Biochemist: The target is TusC, a DsrF/TusC family component of the sulfur relay complex from Succinivibrio: MILIVISTSPLKSGVYIQGIEAALNIAESESESVTVFLDSEFSLSVNEETKGDEHVKRLKQLFLLDIDVYSDRPLCLDNISCLSRKELQKNADKEVVF

The starting nanobody, numbered sequentially along its chain: EVQLVESGGGLVQPGGSLRLSCAASGVTFSTAVPGWFRQAPGKGREFVATHYEKGDSYRTNYADSVKGRFTISRDNAGNSVYLQMNSLRAEDTAVYYCLFFQRNYYSPEGSYDYWGQGTQVTVSS

Predicted complex (target, then binder):
Amino acid sequence: MILIVISTSPLKSGVYIQGIEAALNIAESESESVTVFLDSEFSLSVNEETKGDEHVKRLKQLFLLDIDVYSDRPLCLDNISCLSRKELQKNADKEVVF
Amino acid sequence: EVQLVESGGGLVQPGGSLRLSCAASGVTFSTAVPGWFRQAPGKGREFVATHYEKGDSYRTNYADSVKGRFTISRDNAGNSVYLQMNSLRAEDTAVYYCLFFQRNYYSPEGSYDYWGQGTQVTVSS
């Protein structure tokens, strides 16, 4: 399993888009599995005030390819559970941070 | 011009069934990822179902709240996607939107979601 961590603020840069795209590419591959973890400035940017913003719309694209998504904190999205990064790392063959 | 036309919504009693349809034009249907979202009053749009490609196979995924009750299917020849909804509950009341996610593998920022106008589903006892 490949763990994609998305940490950067969507208000400061488009780097989070590269993380989402990497997860989508892995999910479409036959041989690889992927899990996404949201933390830091990115997870802080997902709340009731931003739920209609571009970064949340792009985040929801992960559900279209059946990608498991976890967060360091409770979010206003029904399909994302809290889990620690340490727990996810136990099953990760590789971790890539965005 | 991409056009998505949803149909099949309506009023139904709890435990009933509906079948939603979404006809697409102006898009290369075989390379798009079709799906369904819904929006209940006062809430944001919620993922419902997807029919996506992994390797050489189509696969499906569902929100936990609809697993076992809803079935997504596609007809590439007819450029259509469907949502069969069984064992409907009051909490399924929402506007249902079909969408087509077209990825741009050369420019990720250029990937687009095309959305229909929505069809109302009301489950009322």

Structural biologist: All structures and binding changes here are computed, not measured.

Biochemist: The first mutant is K54F. In the binder's CDR2, K54 hydrogen-bonds to the backbone of target A27, S29 and E32. How would it fare against the starting design, our reference?

Structural biologist: Likely far worse, so K54 stays. No reliable binding pose emerges. Lysine's ammonium group probably caps the carbonyls where a target helix ends, which phenylalanine cannot do.

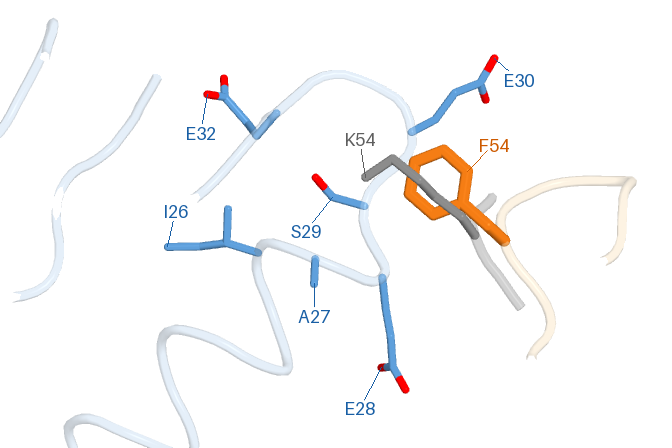
K54F, laid onto the earlier pose near target A27, S29 and E32, with the old side chain gray, the new one orange and target residues blue. The close-ups each come from a single predicted structure, whose polar contacts are dashed; the discussion ignores those that don't recur across predictions.

Biochemist: Binder D56 sits near the like-charged target E30, and P108 in CDR3 rests against target E21. Does D56N/P108G improve binding, or is it a liability?

Structural biologist: It improves predicted binding and becomes the reference. N56 has no lasting contact, G108 only grazes target I17, and binder F47 leaves target L64. Relief of charge repulsion or a freer CDR3 could explain the gain, but the edits aren't separated.

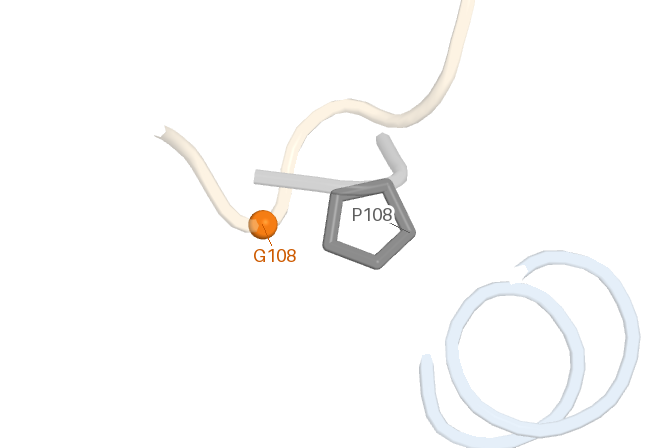
P108G, with the old binder laid onto the new pose and no target residue near enough to draw.

Biochemist: Beside K54, binder G55 makes a backbone-to-backbone hydrogen bond with target E28. In what direction, if any, would K54G/G55K move binding?

Structural biologist: Sharply downward in the prediction, with no dependable pose, so the reference stands. A lysine one position along apparently cannot replace K54, though losing glycine 55 may also contribute.

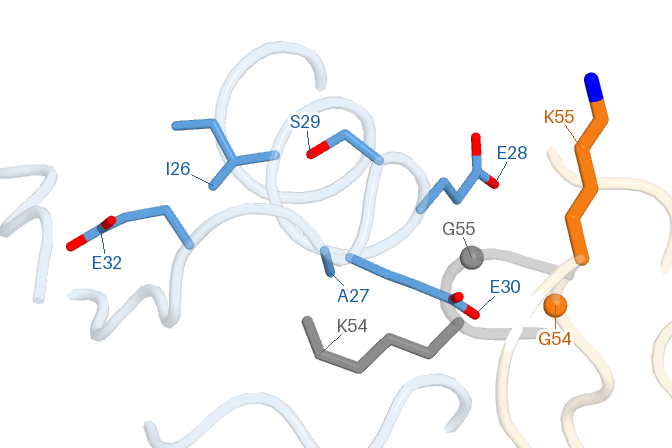
K54G/G55K beside the target stretch from I26 to E30, and E32.

Biochemist: In CDR3, F101 lies against target L24, Q61, L64 and L65, while G110 skims I17, E21 and R58. How would F101Y/G110S compare?

Structural biologist: Likely worse, and neither edit is kept. Y101 retains the packing and hydrogen-bonds to target E28, while S110 bonds to E21 and Q61. But binder K54 loses target A27 and S29, and binder Y52 leaves L65. The new bonds may come at the cost of CDR2's fit.

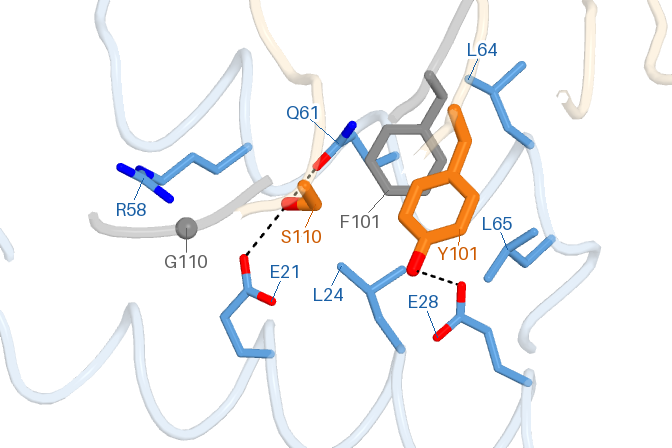
F101Y/G110S among target E21, L24, E28, R58, Q61, L64 and L65.

Biochemist: G35 in CDR1 only brushes target L64. Is G35A a help or a liability?

Structural biologist: A serious liability by prediction, with no credible pose, so glycine stays. Even a methyl group may crowd the space for target L64 or disturb the nanobody's own packing.

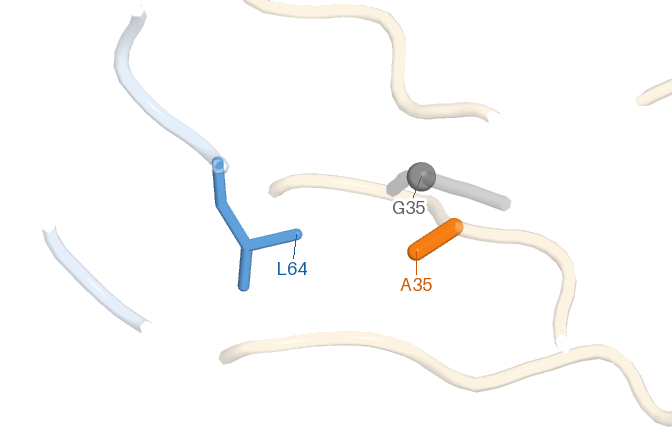
G35A next to target L64.

Biochemist: V33 in CDR1 rests on target L65. S111 in CDR3 hydrogen-bonds to target E21 and Q61 through its backbone, and to E21 through its hydroxyl. Which way would V33I/S111Q move binding?

Structural biologist: Far downward, as modelled, so the reference is unchanged. I33 still meets L65 and Q111 bonds to E21 and Q61, but binder K54 loses target S29 and E32. New framework contacts with target F63, L64 and N79 suggest the binder shifts, though either edit could be responsible.

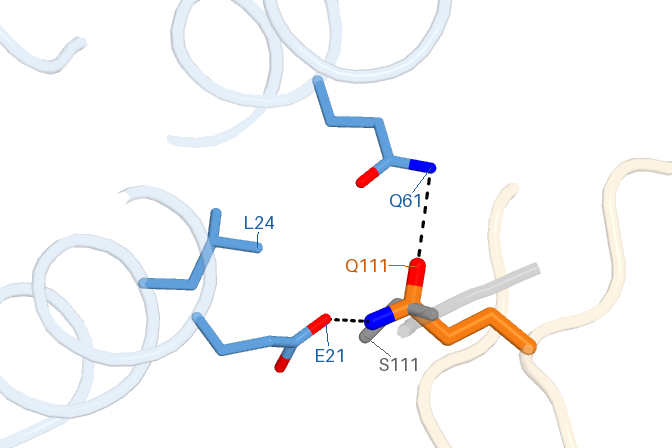
S111Q near target E21, L24 and Q61.

Biochemist: Were the binder to carry G55N, at the glycine bonded to target E28's backbone, how would it fare?

Structural biologist: Likely on par with the reference, which we keep. N55 lies against target E30 instead of bonding to E28, and binder K54 loses E32. The new packing may offset those losses.

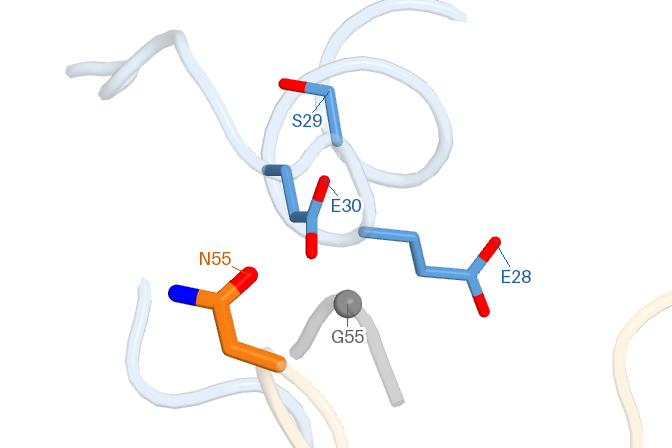
G55N beside target E28, S29 and E30.

Biochemist: In CDR3, Y106 has no consistent target contact, and E109's backbone bonds to target R58. Does Y106D/E109G help or hurt?

Structural biologist: Neither; it's predicted to be neutral and isn't carried forward. D106 also makes no lasting contact, and G109 keeps the R58 bond, which needs no side chain.

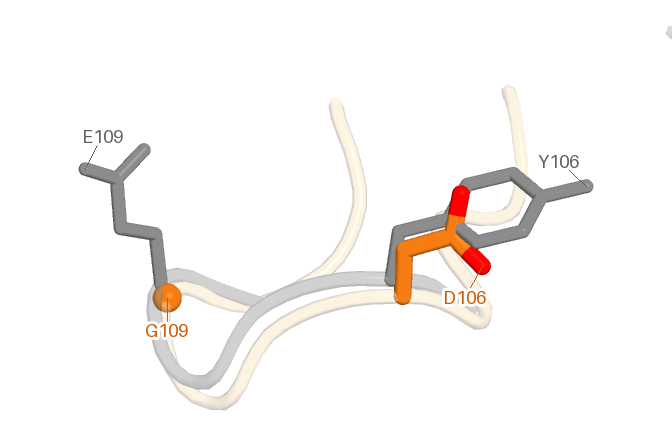
Y106D/E109G, with no target residue close enough to draw.

Biochemist: Back to binder F101, lying on target L24, Q61, L64 and L65. Where would F101M take binding?

Structural biologist: Upward in the prediction, making this the reference. M101 keeps L24, Q61 and L64 but gives up L65. A flexible hydrophobic chain probably fits this leucine-rich patch better than a rigid ring.

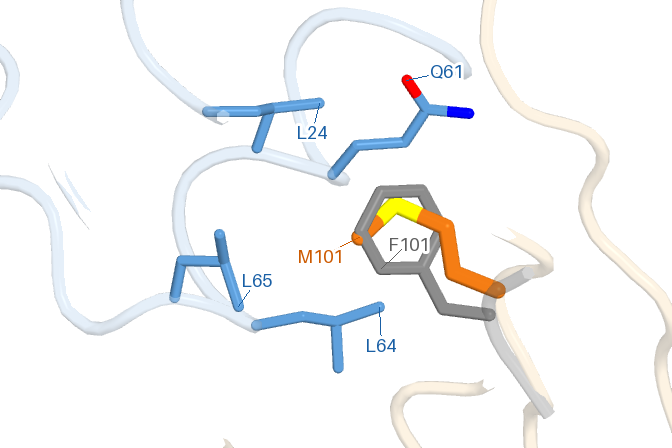
F101M against target L24, Q61, L64 and L65.

Biochemist: How would S111Q alone fare, replacing the serine bonded to target E21 and Q61?

Structural biologist: Likely far worse, with no trustworthy pose, so it's dropped. Glutamine could therefore account for the V33I/S111Q result too. It may unsettle the backbone bonds here, but the contacts don't show why.

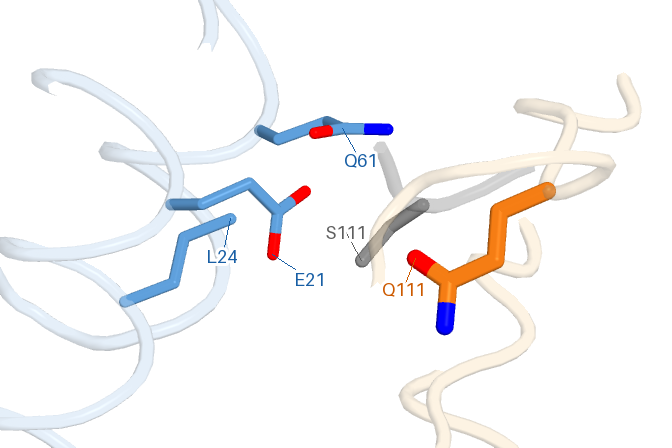
S111Q alongside target E21, L24 and Q61.

Biochemist: Y52 in CDR2 packs against target L65 and D66 and hydrogen-bonds to D66, while G55 bonds to target E28. Is Y52R/G55V an improvement or a liability?

Structural biologist: A major predicted liability, so the reference holds. R52 keeps L65 and reaches A27's backbone but loses D66, and V55 has no stable contact. Binder K54 trades its backbone bonds for a salt bridge with target E30, apparently a poor exchange. Either edit might displace it.

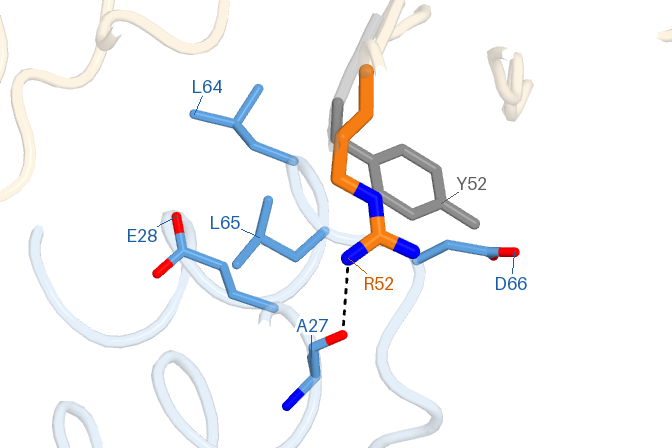
Y52R near target A27, E28, L64, L65 and D66.

Biochemist: Binder G110 skims target I17, E21 and R58, and S111 bonds to E21 and Q61. In what direction would G110Y/S111R move binding?

Structural biologist: It's expected to stay put, and so does the reference. Y110 packs against I17 and E21. R111 forms salt bridges with E21 and E28, touches L24 and bonds to N25, while binder R103 loses E21, L24 and N25. One arginine seems merely to take over from another. Its tolerance also suggests that size alone doesn't explain glutamine's effect.

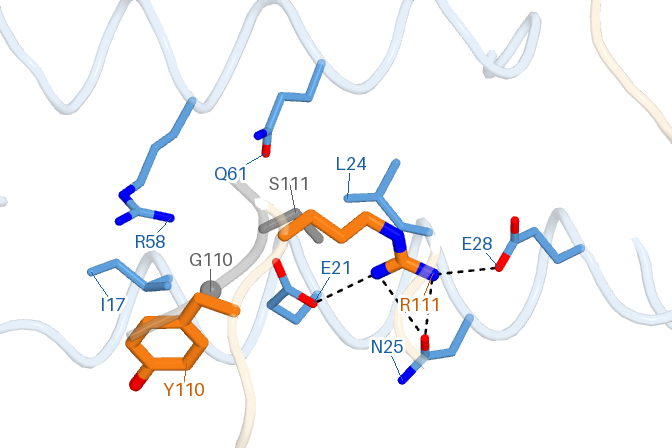
G110Y/S111R among target I17, E21, L24, N25, E28, R58 and Q61.

Biochemist: In the reference, that CDR3 arginine, R103, pairs with target E21 and E28, lies against L24 and bonds to N25. How would R103I do?

Structural biologist: Likely far worse, with no convincing pose, so R103 remains. Isoleucine offers neither charge nor side-chain hydrogen bonds, probably leaving this acidic helix face without a partner.

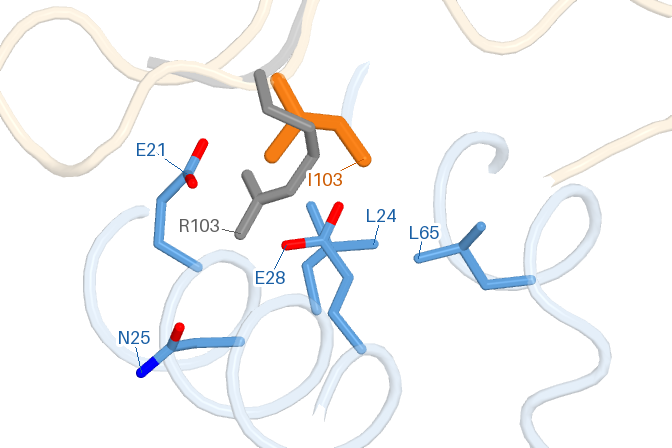
R103I facing target E21, L24, N25, E28 and L65.

Biochemist: S30 in CDR1 has no regular target contact, and E53 in CDR2 just grazes target A27 and E28. Does S30G/E53R help or hinder?

Structural biologist: It improves computed binding and becomes the reference. G30 stays out of contact and R53 still only grazes the same residues. Binder N61 gains a bond to target F63's backbone, while binder F47 leaves F63 and binder E46 no longer sits near the like-charged target D78. A positive charge near acidic E28 plausibly helps, but neither edit is isolated.

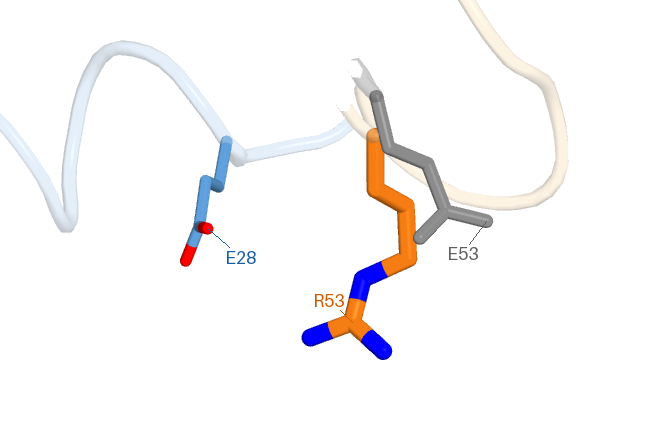
E53R near target E28.

Biochemist: Binder V33 rests on target L65, and S111's backbone now bonds to target E21, R58 and Q61, its hydroxyl to E21. Which way would V33T/S111A shift binding?

Structural biologist: Neither way, by prediction, so we keep the reference. T33 only brushes E28 and L65, and binder K54 gains packing against target S29. A111 preserves the backbone bonds, suggesting they matter more than the hydroxyl.

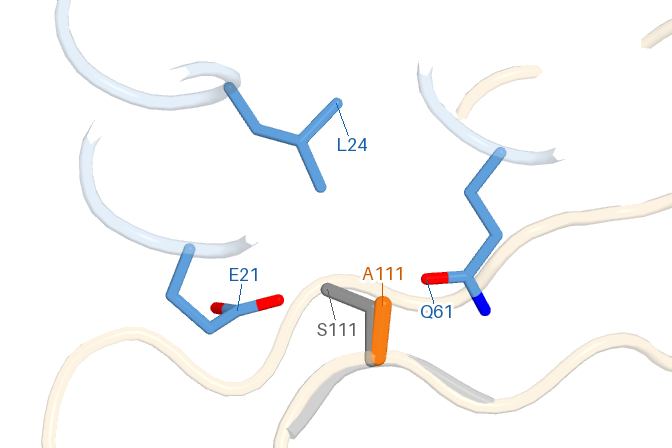
S111A beside target E21, L24 and Q61.

Biochemist: Binder G55 and CDR3's Y105 both hydrogen-bond to target E28. How would G55W/Y105L fare?

Structural biologist: Likely far worse, and it's set aside. W55 keeps the backbone bond and adds packing and a hydrogen bond to target E30, but L105 loses E28 and merely skims N25. Binder K54 also loses target E32, and S111 loses R58. The missing tyrosine hydroxyl, tryptophan's bulk or both could be responsible.

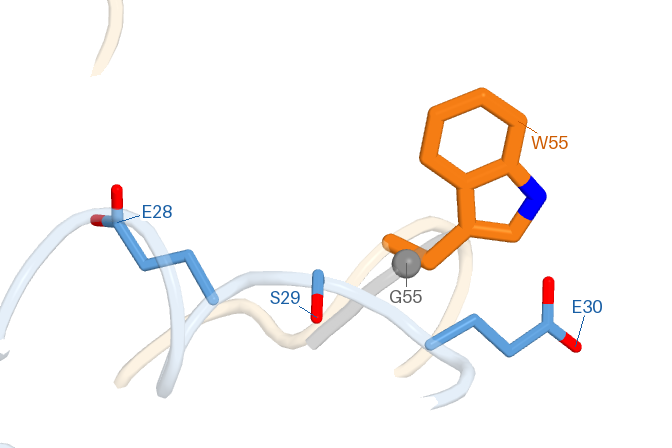
G55W beside target E28, S29 and E30.

Biochemist: Which design comes out best overall?

Structural biologist: The one carrying S30G/E53R/D56N/F101M/P108G, predicted to bind far better than the start, with a confidently modelled interface: EVQLVESGGGLVQPGGSLRLSCAASGVTFGTAVPGWFRQAPGKGREFVATHYRKGNSYRTNYADSVKGRFTISRDNAGNSVYLQMNSLRAEDTAVYYCLFMQRNYYSGEGSYDYWGQGTQVTVSS

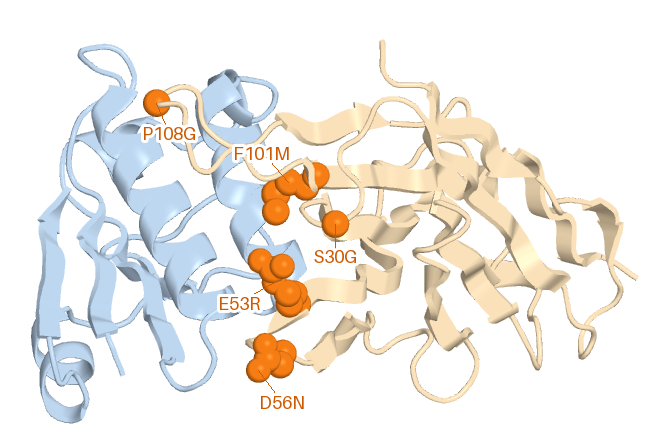
The final complex, with the target pale blue, the binder pale orange and side chains that differ from the start as orange spheres.

Biochemist: What does this target want from a binder?

Structural biologist: The predictions favor positive charge at specific sites: binder K54 on the backbone of target A27, S29 and E32, and binder R103 between target E21 and E28, with Y105 also bonding to E28. Removing nearby binder acids may help, though those edits come only in pairs.

Target L24, L64 and L65 favor hydrophobic partners. Methionine is preferred to phenylalanine at binder 101, supported by V33, F37, F47, Y52 and L99. Binder positions 109 and 111 contribute mainly backbone bonds, with target R58 shared between them and 111 also holding E21 and Q61.

The predictions argue against hydrophobic replacements for K54 or R103, alanine at binder 35 and glutamine at 111. Glycine or asparagine suits binder 55, while the other residues tried there appear only in pairs predicted to bind far worse. Extra contacts bring no expected gain when they displace the ones K54 and R103 already make.